The binder covers a mostly greasy sheet surface on the target, a DUF503 domain-containing protein from Bacteria. Small and medium hydrophobic side chains from neighboring strands make up its middle. Along one side runs a more polar loop with a positive charge and a proline, and histidines sit near the rim. The binder is a nanobody, numbered sequentially along the chain shown. Both the structures and the binding effects below come from computation; plausible as they are, they are predictions, not measurements.

Target sequence: MHIAMLTITFSLPGCGSLKEKRQRMGGMHERFGRNPSVAVCESGEHNSHDASEWSFVVVAASRREVESLCSRIEDKIQSTVDARIISVTREFL
Starting binder sequence: QVQLQESGGGVVGPGGSLRLACAFSGRTSGVQLIAWFRQTPGEERDFVAAIKLEGGATSYGDFVEGRFTITRDNAKNTVNLQMNFLKPEDTADYYCAAIAPDSGGRLYLYWGQGTQVTVSS

A model of the two together, with the target as the first chain:
Amino acid sequence: MHIAMLTITFSLPGCGSLKEKRQRMGGMHERFGRNPSVAVCESGEHNSHDASEWSFVVVAASRREVESLCSRIEDKIQSTVDARIISVTREFL
Amino acid sequence: QVQLQESGGGVVGPGGSLRLACAFSGRTSGVQLIAWFRQTPGEERDFVAAIKLEGGATSYGDFVEGRFTITRDNAKNTVNLQMNFLKPEDTADYYCAAIAPDSGGRLYLYWGQGTQVTVSS
């Protein structure tokens, strides 16, 4: 298996508007947009100001590399994103 | 909806070269990544190469060993796979895939129909 989907849902405590959410969640494409092994987009909660869902598709030469990339995405998000992670789901394709 | 059509497959002797093309059409503005996979009967699809459309960064499967090059034609919605020094074990159906969001923002994997590459002595 050389491809996986990673879906992360977020809570944004104290976020009062969609404009504020975009500011707090901005930079996801910039953080991951240059990685040749990763595609990223906001995949849900578009109309919620205090919740967000983002999906990543990861492609690599081996299952081990796919799993490693998924973990690095999760770690990078945990350390840099101004939101609380509620759930993380991995689906190997 | 993204539609993909592969071309350029055929029969070649060992050490030979082929150039595969993947033309993508439809809702192409959201395509983030184009990848090539290959499959032999009874096997899972193996990763060959990928290119990120923004910035052009590339990655390759380990078995490629520098023999293949993935490129994008910026004037066309086409991604090419140049295959050099072909070996019999490169014989497979080659598929391109596109990763893009649908209208609801969810990423989907769109596949082409495949093109056969046969390397025979």

On the target, V38, A39, V40, C41, F56, V57 and V59 form the greasy middle, with I3 and M5 beside them. G33, R34, N35, P36 and S37 form the polar loop. The model does not place the starting binder reliably, so its contacts cannot be read at first. Each variant is compared with the parent, the best design so far.

**Variant 1: L33->I/I99->V**

The first substitution is in CDR1, the second in CDR3. Both swap one aliphatic side chain for another, and the parent's contacts at both are unresolved. The predicted affinity of the L33->I/I99->V variant, set against the running best, comes out about even, so the parent stays. The new contacts are unresolved too. Similar size and greasiness may explain the small effect.

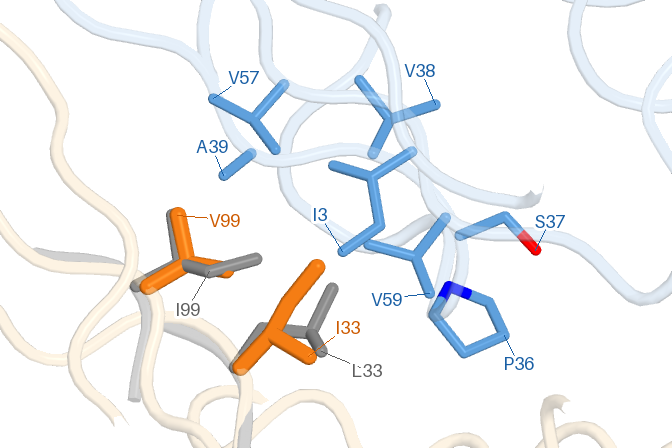
Close-up of L33->I/I99->V, with the old side chains gray, the new ones orange and target residues I3, P36, S37, V38, A39, V57 and V59 blue. Only one of the repeated predictions is pictured each time, with dashes for its possible hydrogen bonds; the text goes by what most predictions agree on, which may be fewer bonds.

**Variant 2: S59->Y**

S59, in CDR2, is small and polar, and its partners in the parent are unknown. S59->Y is predicted to weaken binding to the target, and the parent is kept. Y59 has no dependable placement either. Tyrosine is much larger than serine, so crowding is a possible cause, but no contact confirms it.

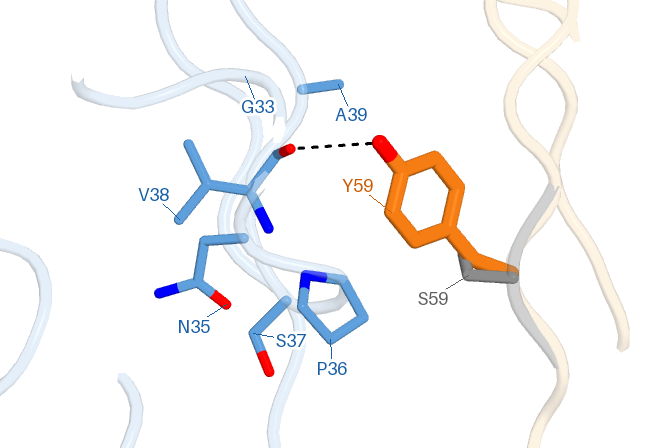
Close-up of S59->Y, the old binder laid onto the new pose, with target residues G33, N35, P36, S37, V38 and A39.

**Variant 3: Q32->I**

Q32 is a polar CDR1 residue whose contacts in the parent cannot be read. If the binder undergoes Q32->I, its complex with the target is predicted to form about as readily, and the parent stays. I32 now rests against the target's M1, a greasy pairing that perhaps offsets the loss of glutamine's polar group.

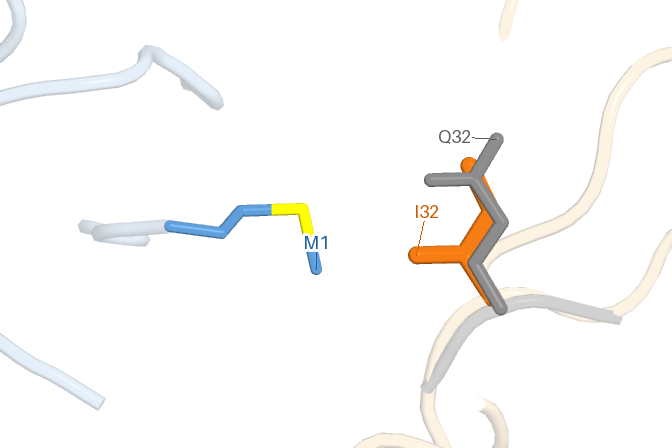
Close-up of Q32->I, the old binder laid onto the new pose, with target residue M1.

**Variant 4: K52->F/I99->V**

K52->F replaces a charged CDR2 side chain with an aromatic one, while I99->V trims a CDR3 aliphatic. Neither parent residue has readable contacts. In the event of K52->F/I99->V, affinity for the target will probably decrease; the parent is retained. The new contacts stay unclear. I99->V is also present in the even first variant, which points suspicion at the loss of lysine's charge without proving it.

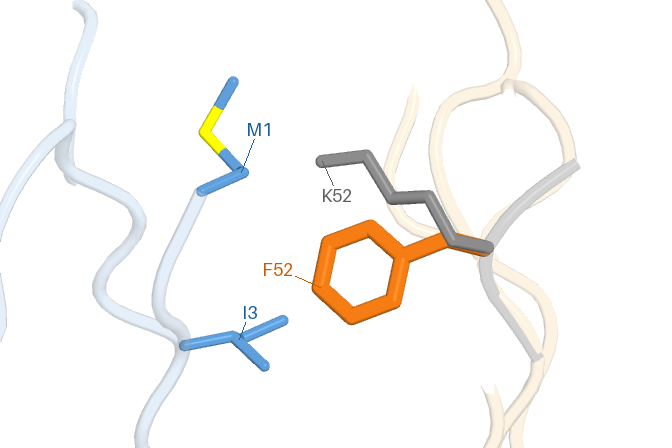
Close-up of K52->F, the old binder laid onto the new pose, with target residues M1 and I3.

**Variant 5: L33->Y**

Here the CDR1 leucine, its partners still unresolved, becomes a larger aromatic with a hydroxyl. L33->Y on the binder: predicted binding down vs. the running best, so the parent stands. Y33 has no reliable contacts. Its added bulk and polarity may suit this position less well than a plain aliphatic.

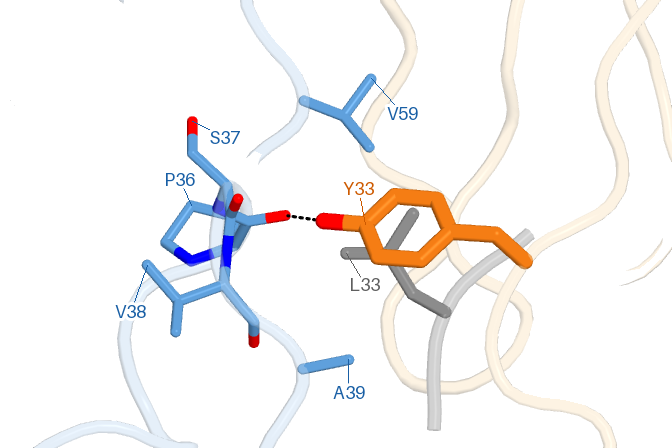
Close-up of L33->Y, with target residues P36, S37, V38, A39 and V59.

**Variant 6: Q32->V**

Q32 changes again, this time to a shorter aliphatic; its parent contacts remain unknown. The predicted affinity of the Q32->V variant, set against the running best, comes out about even, and the parent stays. V32 lies against the target's V57. As with isoleucine, a greasy contact may make up for the lost polar group.

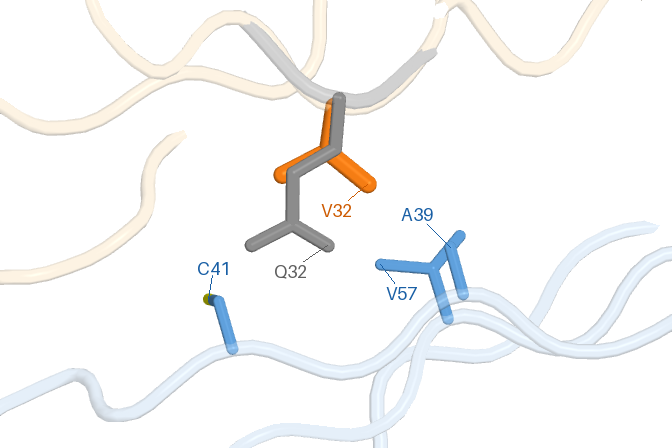
Close-up of Q32->V, the old binder laid onto the new pose, with target residues A39, C41 and V57.

**Variant 7: K52->P/I99->M**

K52->P puts a rigid, uncharged residue in CDR2, and I99->M puts a longer, flexible one in CDR3. The parent shows no dependable contacts for either. K52->P/I99->M is predicted to weaken binding to the target, so the parent is kept. The new contacts are equally obscure. Losing lysine's charge may matter, but the two substitutions cannot be separated.

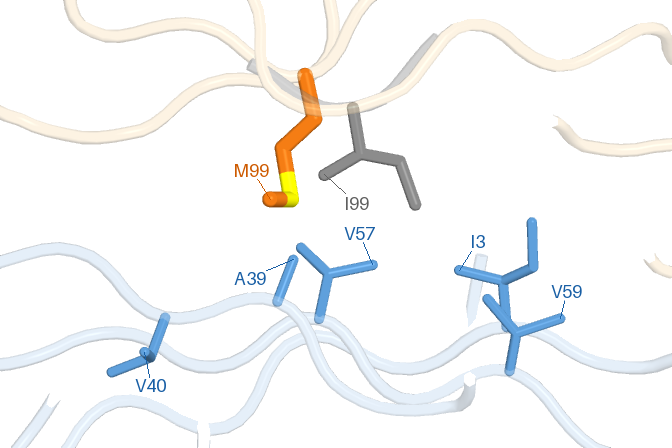
Close-up of I99->M, with target residues I3, A39, V40, V57 and V59.

**Variant 8: Q32->E/E54->R**

Q32->E adds a negative charge in CDR1, and E54->R reverses one in CDR2. What either parent residue touches is unknown. If the binder undergoes Q32->E/E54->R, its complex with the target is predicted to form less readily; the parent stays. No contact is resolved afterward, so nothing shows which change is responsible.

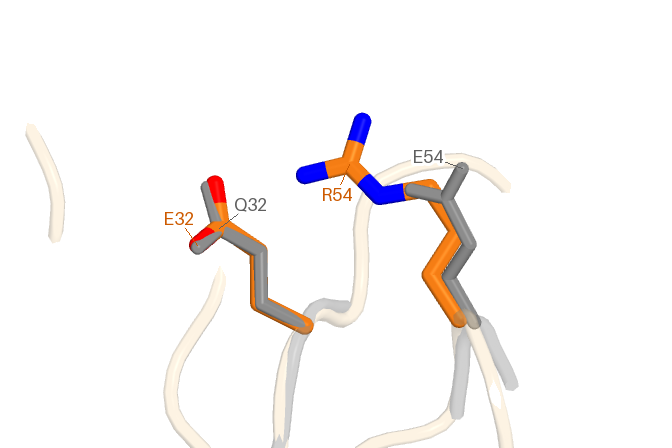
Close-up of Q32->E/E54->R, the old binder laid onto the new pose, with no target residue close enough to be drawn.

**Variant 9: L33->Y/R106->G**

L33->Y returns, joined by R106->G, which removes a long charged side chain from CDR3. The parent's contacts at both are unresolved. In the event of L33->Y/R106->G, affinity for the target will probably decrease, and the parent is retained. Contacts remain unreadable. The tyrosine, also unfavorable alone, could account for this, leaving the role of R106 open.

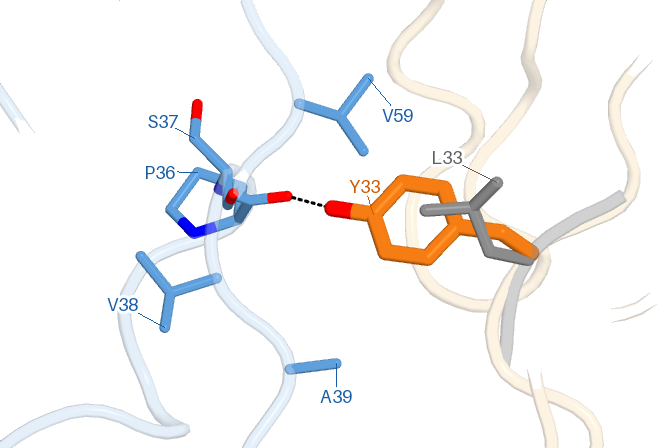
Close-up of L33->Y, the old binder laid onto the new pose, with target residues P36, S37, V38, A39 and V59.

**Variant 10: T58->S/L109->N**

T58->S is a slight trim in CDR2 that keeps the hydroxyl; L109->N turns a greasy CDR3 residue polar. Neither has known partners in the parent. T58->S/L109->N on the binder: predicted binding down vs. the running best, so the parent stays. The new contacts are undefined. Losing leucine's greasy surface is the larger chemical change, and so the likelier cause.

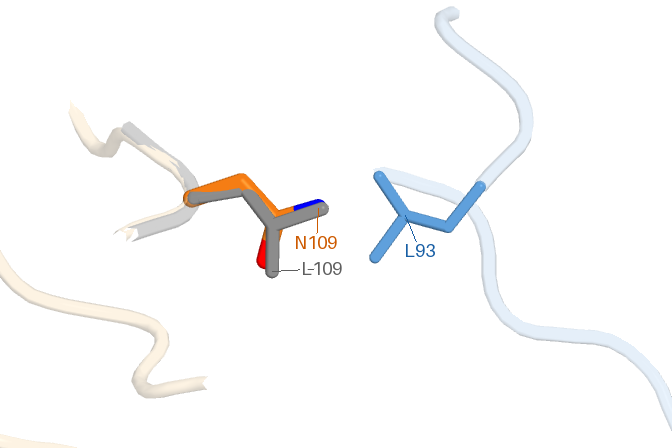
Close-up of L109->N, the old binder laid onto the new pose, with target residue L93.

**Variant 11: L33->I/E54->R**

L33->I reshapes the CDR1 aliphatic, and E54->R reverses a CDR2 charge. Both parent residues still lack readable contacts. The predicted affinity of the L33->I/E54->R variant, set against the running best, comes out far ahead. Both substitutions are carried forward. I33 now packs against the target's V38 and A39, and R54 forms a salt bridge with the target's E30. Greasy contact and opposite charges plausibly help together, though their shares are unknown.

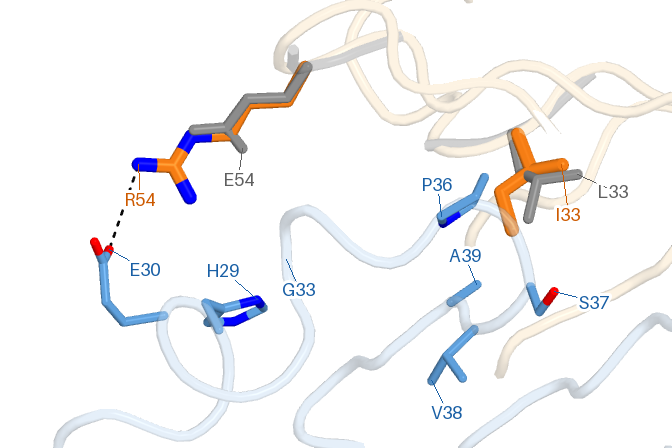
Close-up of L33->I/E54->R, with target residues H29, E30, G33, P36, S37, V38 and A39.

**Variant 12: K52->F/G105->M**

In the new parent, K52 lies along the target's G33, R34, N35 and P36 and hydrogen-bonds to the backbone of V38. G105, in CDR3, makes only light contact with C41, E42 and S43. K52->F/G105->M is predicted to weaken binding to the target by a wide margin, so the parent stays. Neither new residue is placed reliably. Phenylalanine cannot replace lysine's hydrogen bond, and methionine adds bulk where glycine had none; either may contribute.

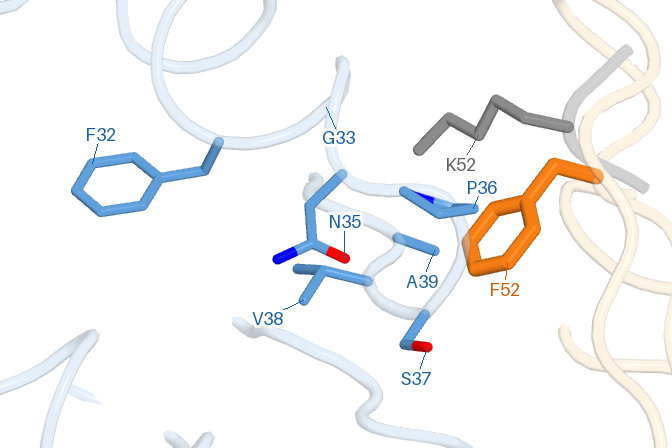
Close-up of K52->F, with target residues F32, G33, N35, P36, S37, V38 and A39.

**Variant 13: G55->Y**

G55, in CDR2, has only a slight contact with the target's R34. If the binder undergoes G55->Y, its complex with the target is predicted to form more readily, and Y55 is carried forward. It packs against G33 and R34, while the binder's D46 gains a hydrogen bond to the target's H2. The aromatic ring likely supplies surface that glycine lacks.

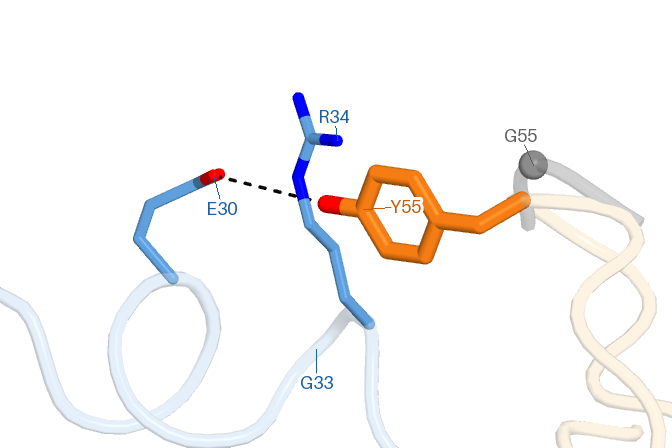
Close-up of G55->Y, with target residues E30, G33 and R34.

**Variant 14: Y55->D/S59->D**

Both substitutions put acids into CDR2. Y55 packs on the target's G33 and R34; S59 lightly meets P36 and S37. In the event of Y55->D/S59->D, affinity for the target will probably decrease sharply, and the parent is kept. Neither aspartate has a trustworthy contact. Loss of the aromatic surface may be part of the cause, but the two effects are not separated.

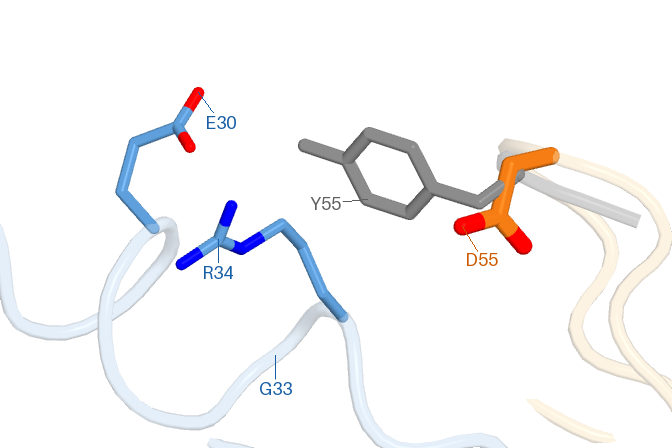
Close-up of Y55->D, with target residues E30, G33 and R34.

**Variant 15: L107->F**

L107, in CDR3, packs on the target's A39, V40, C41, F56 and V57. L107->F on the binder: predicted binding up vs. the running best, and F107 is carried forward. It keeps those contacts and adds S55. The backbone of G104 gains a hydrogen bond to H46, while I99 loses its contact with A39. A larger greasy surface probably suits this patch.

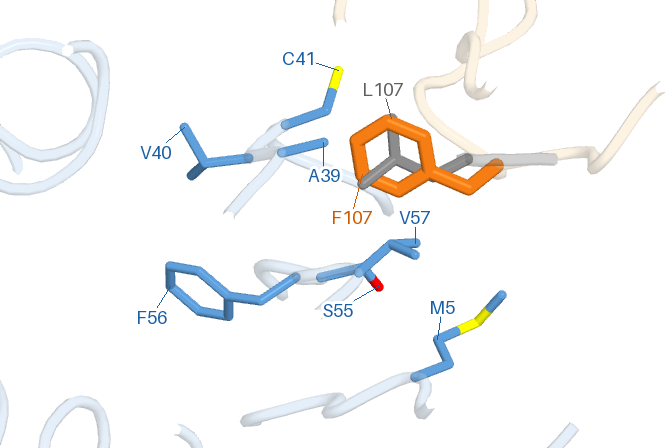
Close-up of L107->F, with target residues M5, A39, V40, C41, S55, F56 and V57.

**Variant 16: A57->P/G104->L**

A57, in CDR2, packs on the target's P36; G104, in CDR3, hydrogen-bonds to H46 through its backbone. The predicted affinity of the A57->P/G104->L variant, set against the running best, comes out ahead, and both substitutions are carried forward. P57 touches R34 as well as P36, L104 keeps the backbone bond, and K52 gains a hydrogen bond to the backbone of F32. Proline's extra contact may help, but leucine's share is unknown.

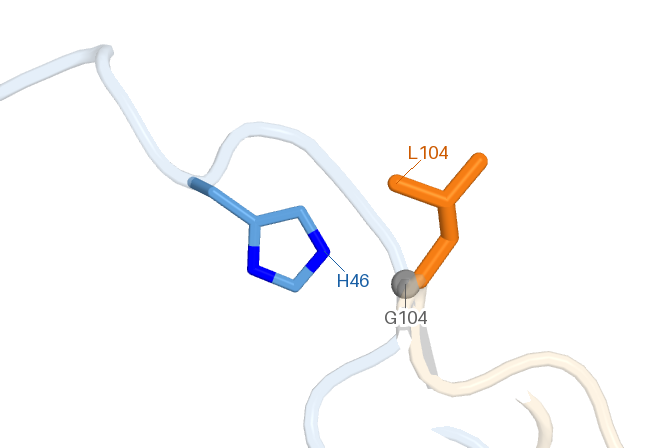
Close-up of G104->L, with target residue H46.

**Variant 17: Y55->L/L104->Y**

Y55 packs on the target's R34, and L104 holds H46 through its backbone. Y55->L/L104->Y is predicted to weaken binding to the target, so the parent stays. Both contacts survive, but P57 no longer touches R34 and S59 no longer touches P36. Those losses fit the decline; which substitution causes them is unclear.

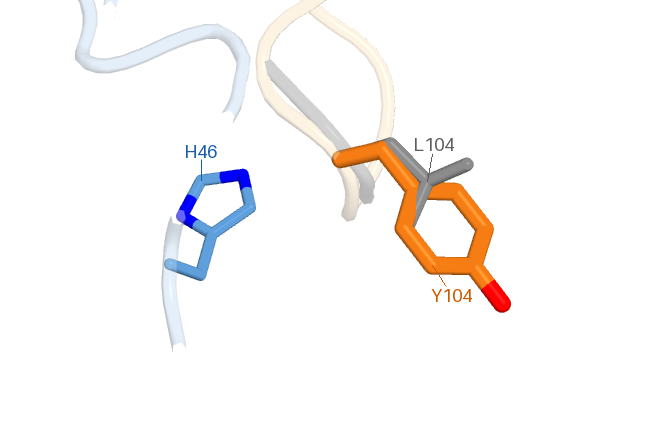
Close-up of L104->Y, with target residue H46.

**Variant 18: F107->W**

F107 packs on the target's A39, V40, C41, S55 and V57. If the binder undergoes F107->W, its complex with the target is predicted to form less readily; the parent stands. Yet W107 keeps these contacts, adds M5 and hydrogen-bonds to S55, while R54 and Y55 both gain bonds to E30. The contacts do not explain the drop. Tryptophan's greater size may carry a cost they do not show.

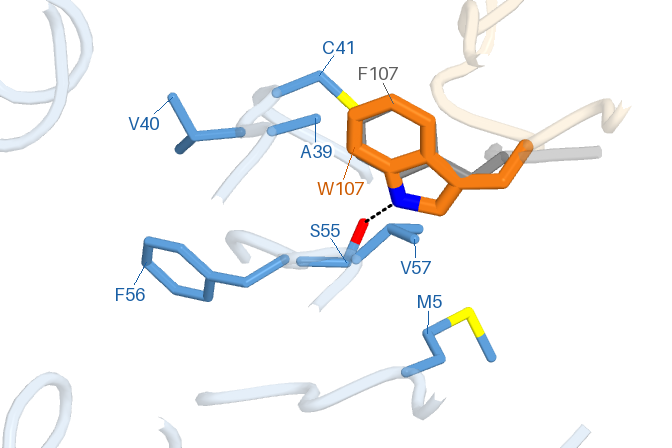
Close-up of F107->W, with target residues M5, A39, V40, C41, S55, F56 and V57.

**Variant 19: S59->F/F107->S**

S59 packs on the target's P36, and F107 covers A39, V40, C41, S55 and V57. In the event of S59->F/F107->S, affinity for the target will probably decrease by a large margin, and the parent is kept. Neither new residue has a reliable contact. Serine gives up most of phenylalanine's greasy surface, a likely factor, though bulk at 59 may add to the loss.

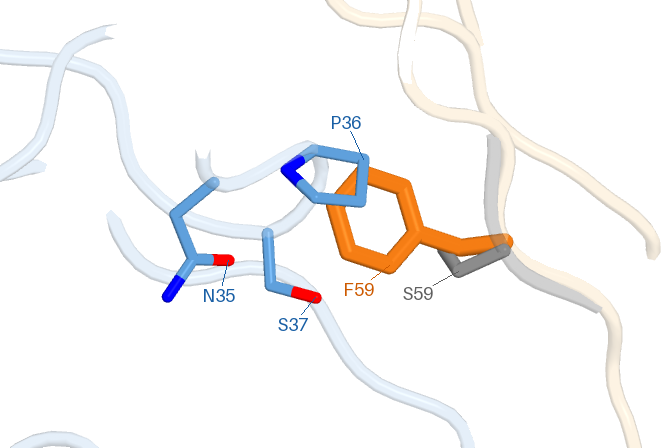
Close-up of S59->F, the variant laid onto the earlier design's pose, with target residues N35, P36 and S37.

**The design that stands**

The overall best is the parent from variant 16, carrying L33->I, E54->R, G55->Y, A57->P, G104->L and L107->F. Its predicted affinity is far ahead of the starting binder's, and its modelled interface is well defined.

Final binder sequence: QVQLQESGGGVVGPGGSLRLACAFSGRTSGVQIIAWFRQTPGEERDFVAAIKLRYGPTSYGDFVEGRFTITRDNAKNTVNLQMNFLKPEDTADYYCAAIAPDSLGRFYLYWGQGTQVTVSS

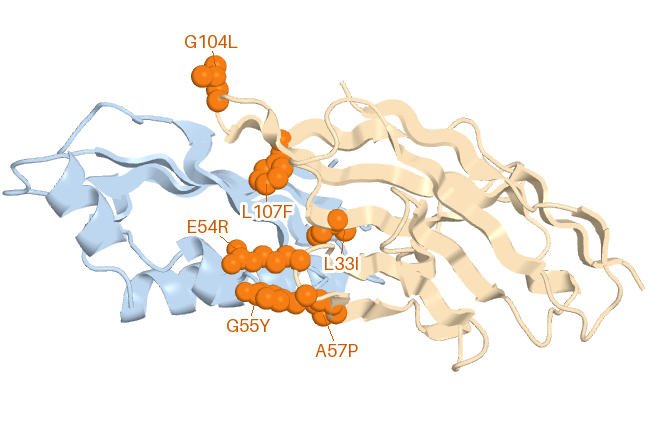
The whole final complex, with the target pale blue, the binder pale orange and the side chains that differ from the start as orange spheres.

**What this target wants from a binder**

The predictions favor a greasy core with polar anchors around it. Position 107 carries much of that core against A39, V40, C41 and V57: phenylalanine is favored over leucine and tryptophan, and serine appears in a sharply weaker pair. Position 33 favors an aliphatic residue facing V38, A39 and V59, and tyrosine there is best avoided. L109 meets I3 and L93, so a greasy residue looks sensible.

Along the polar loop, K52 is worth keeping for its hydrogen bonds to the backbone of F32 and V38; every variant that replaces it is predicted to be weaker, though always with a second change. Y55 gives R34 an aromatic surface. P57 touches R34 and P36, but its benefit is not separated from that of L104. Position 59 seems to need a small residue beside P36: tyrosine alone is unfavorable, and phenylalanine and aspartate appear only in weaker pairs.

Q32 tolerates isoleucine or valine without gain, while glutamate appears only in a weaker pair. R54 can pair with E30, but that bridge is absent from the final model, so its value remains uncertain. At 104, the bond to H46 comes from the backbone and survives glycine, leucine and tyrosine alike. Framework residues help too: D46 and the backbone of R45 bond to H2, while F37, F47 and W111 add greasy contact. Above all, the predictions advise against giving up greasy surface at the core or adding bulk at 59.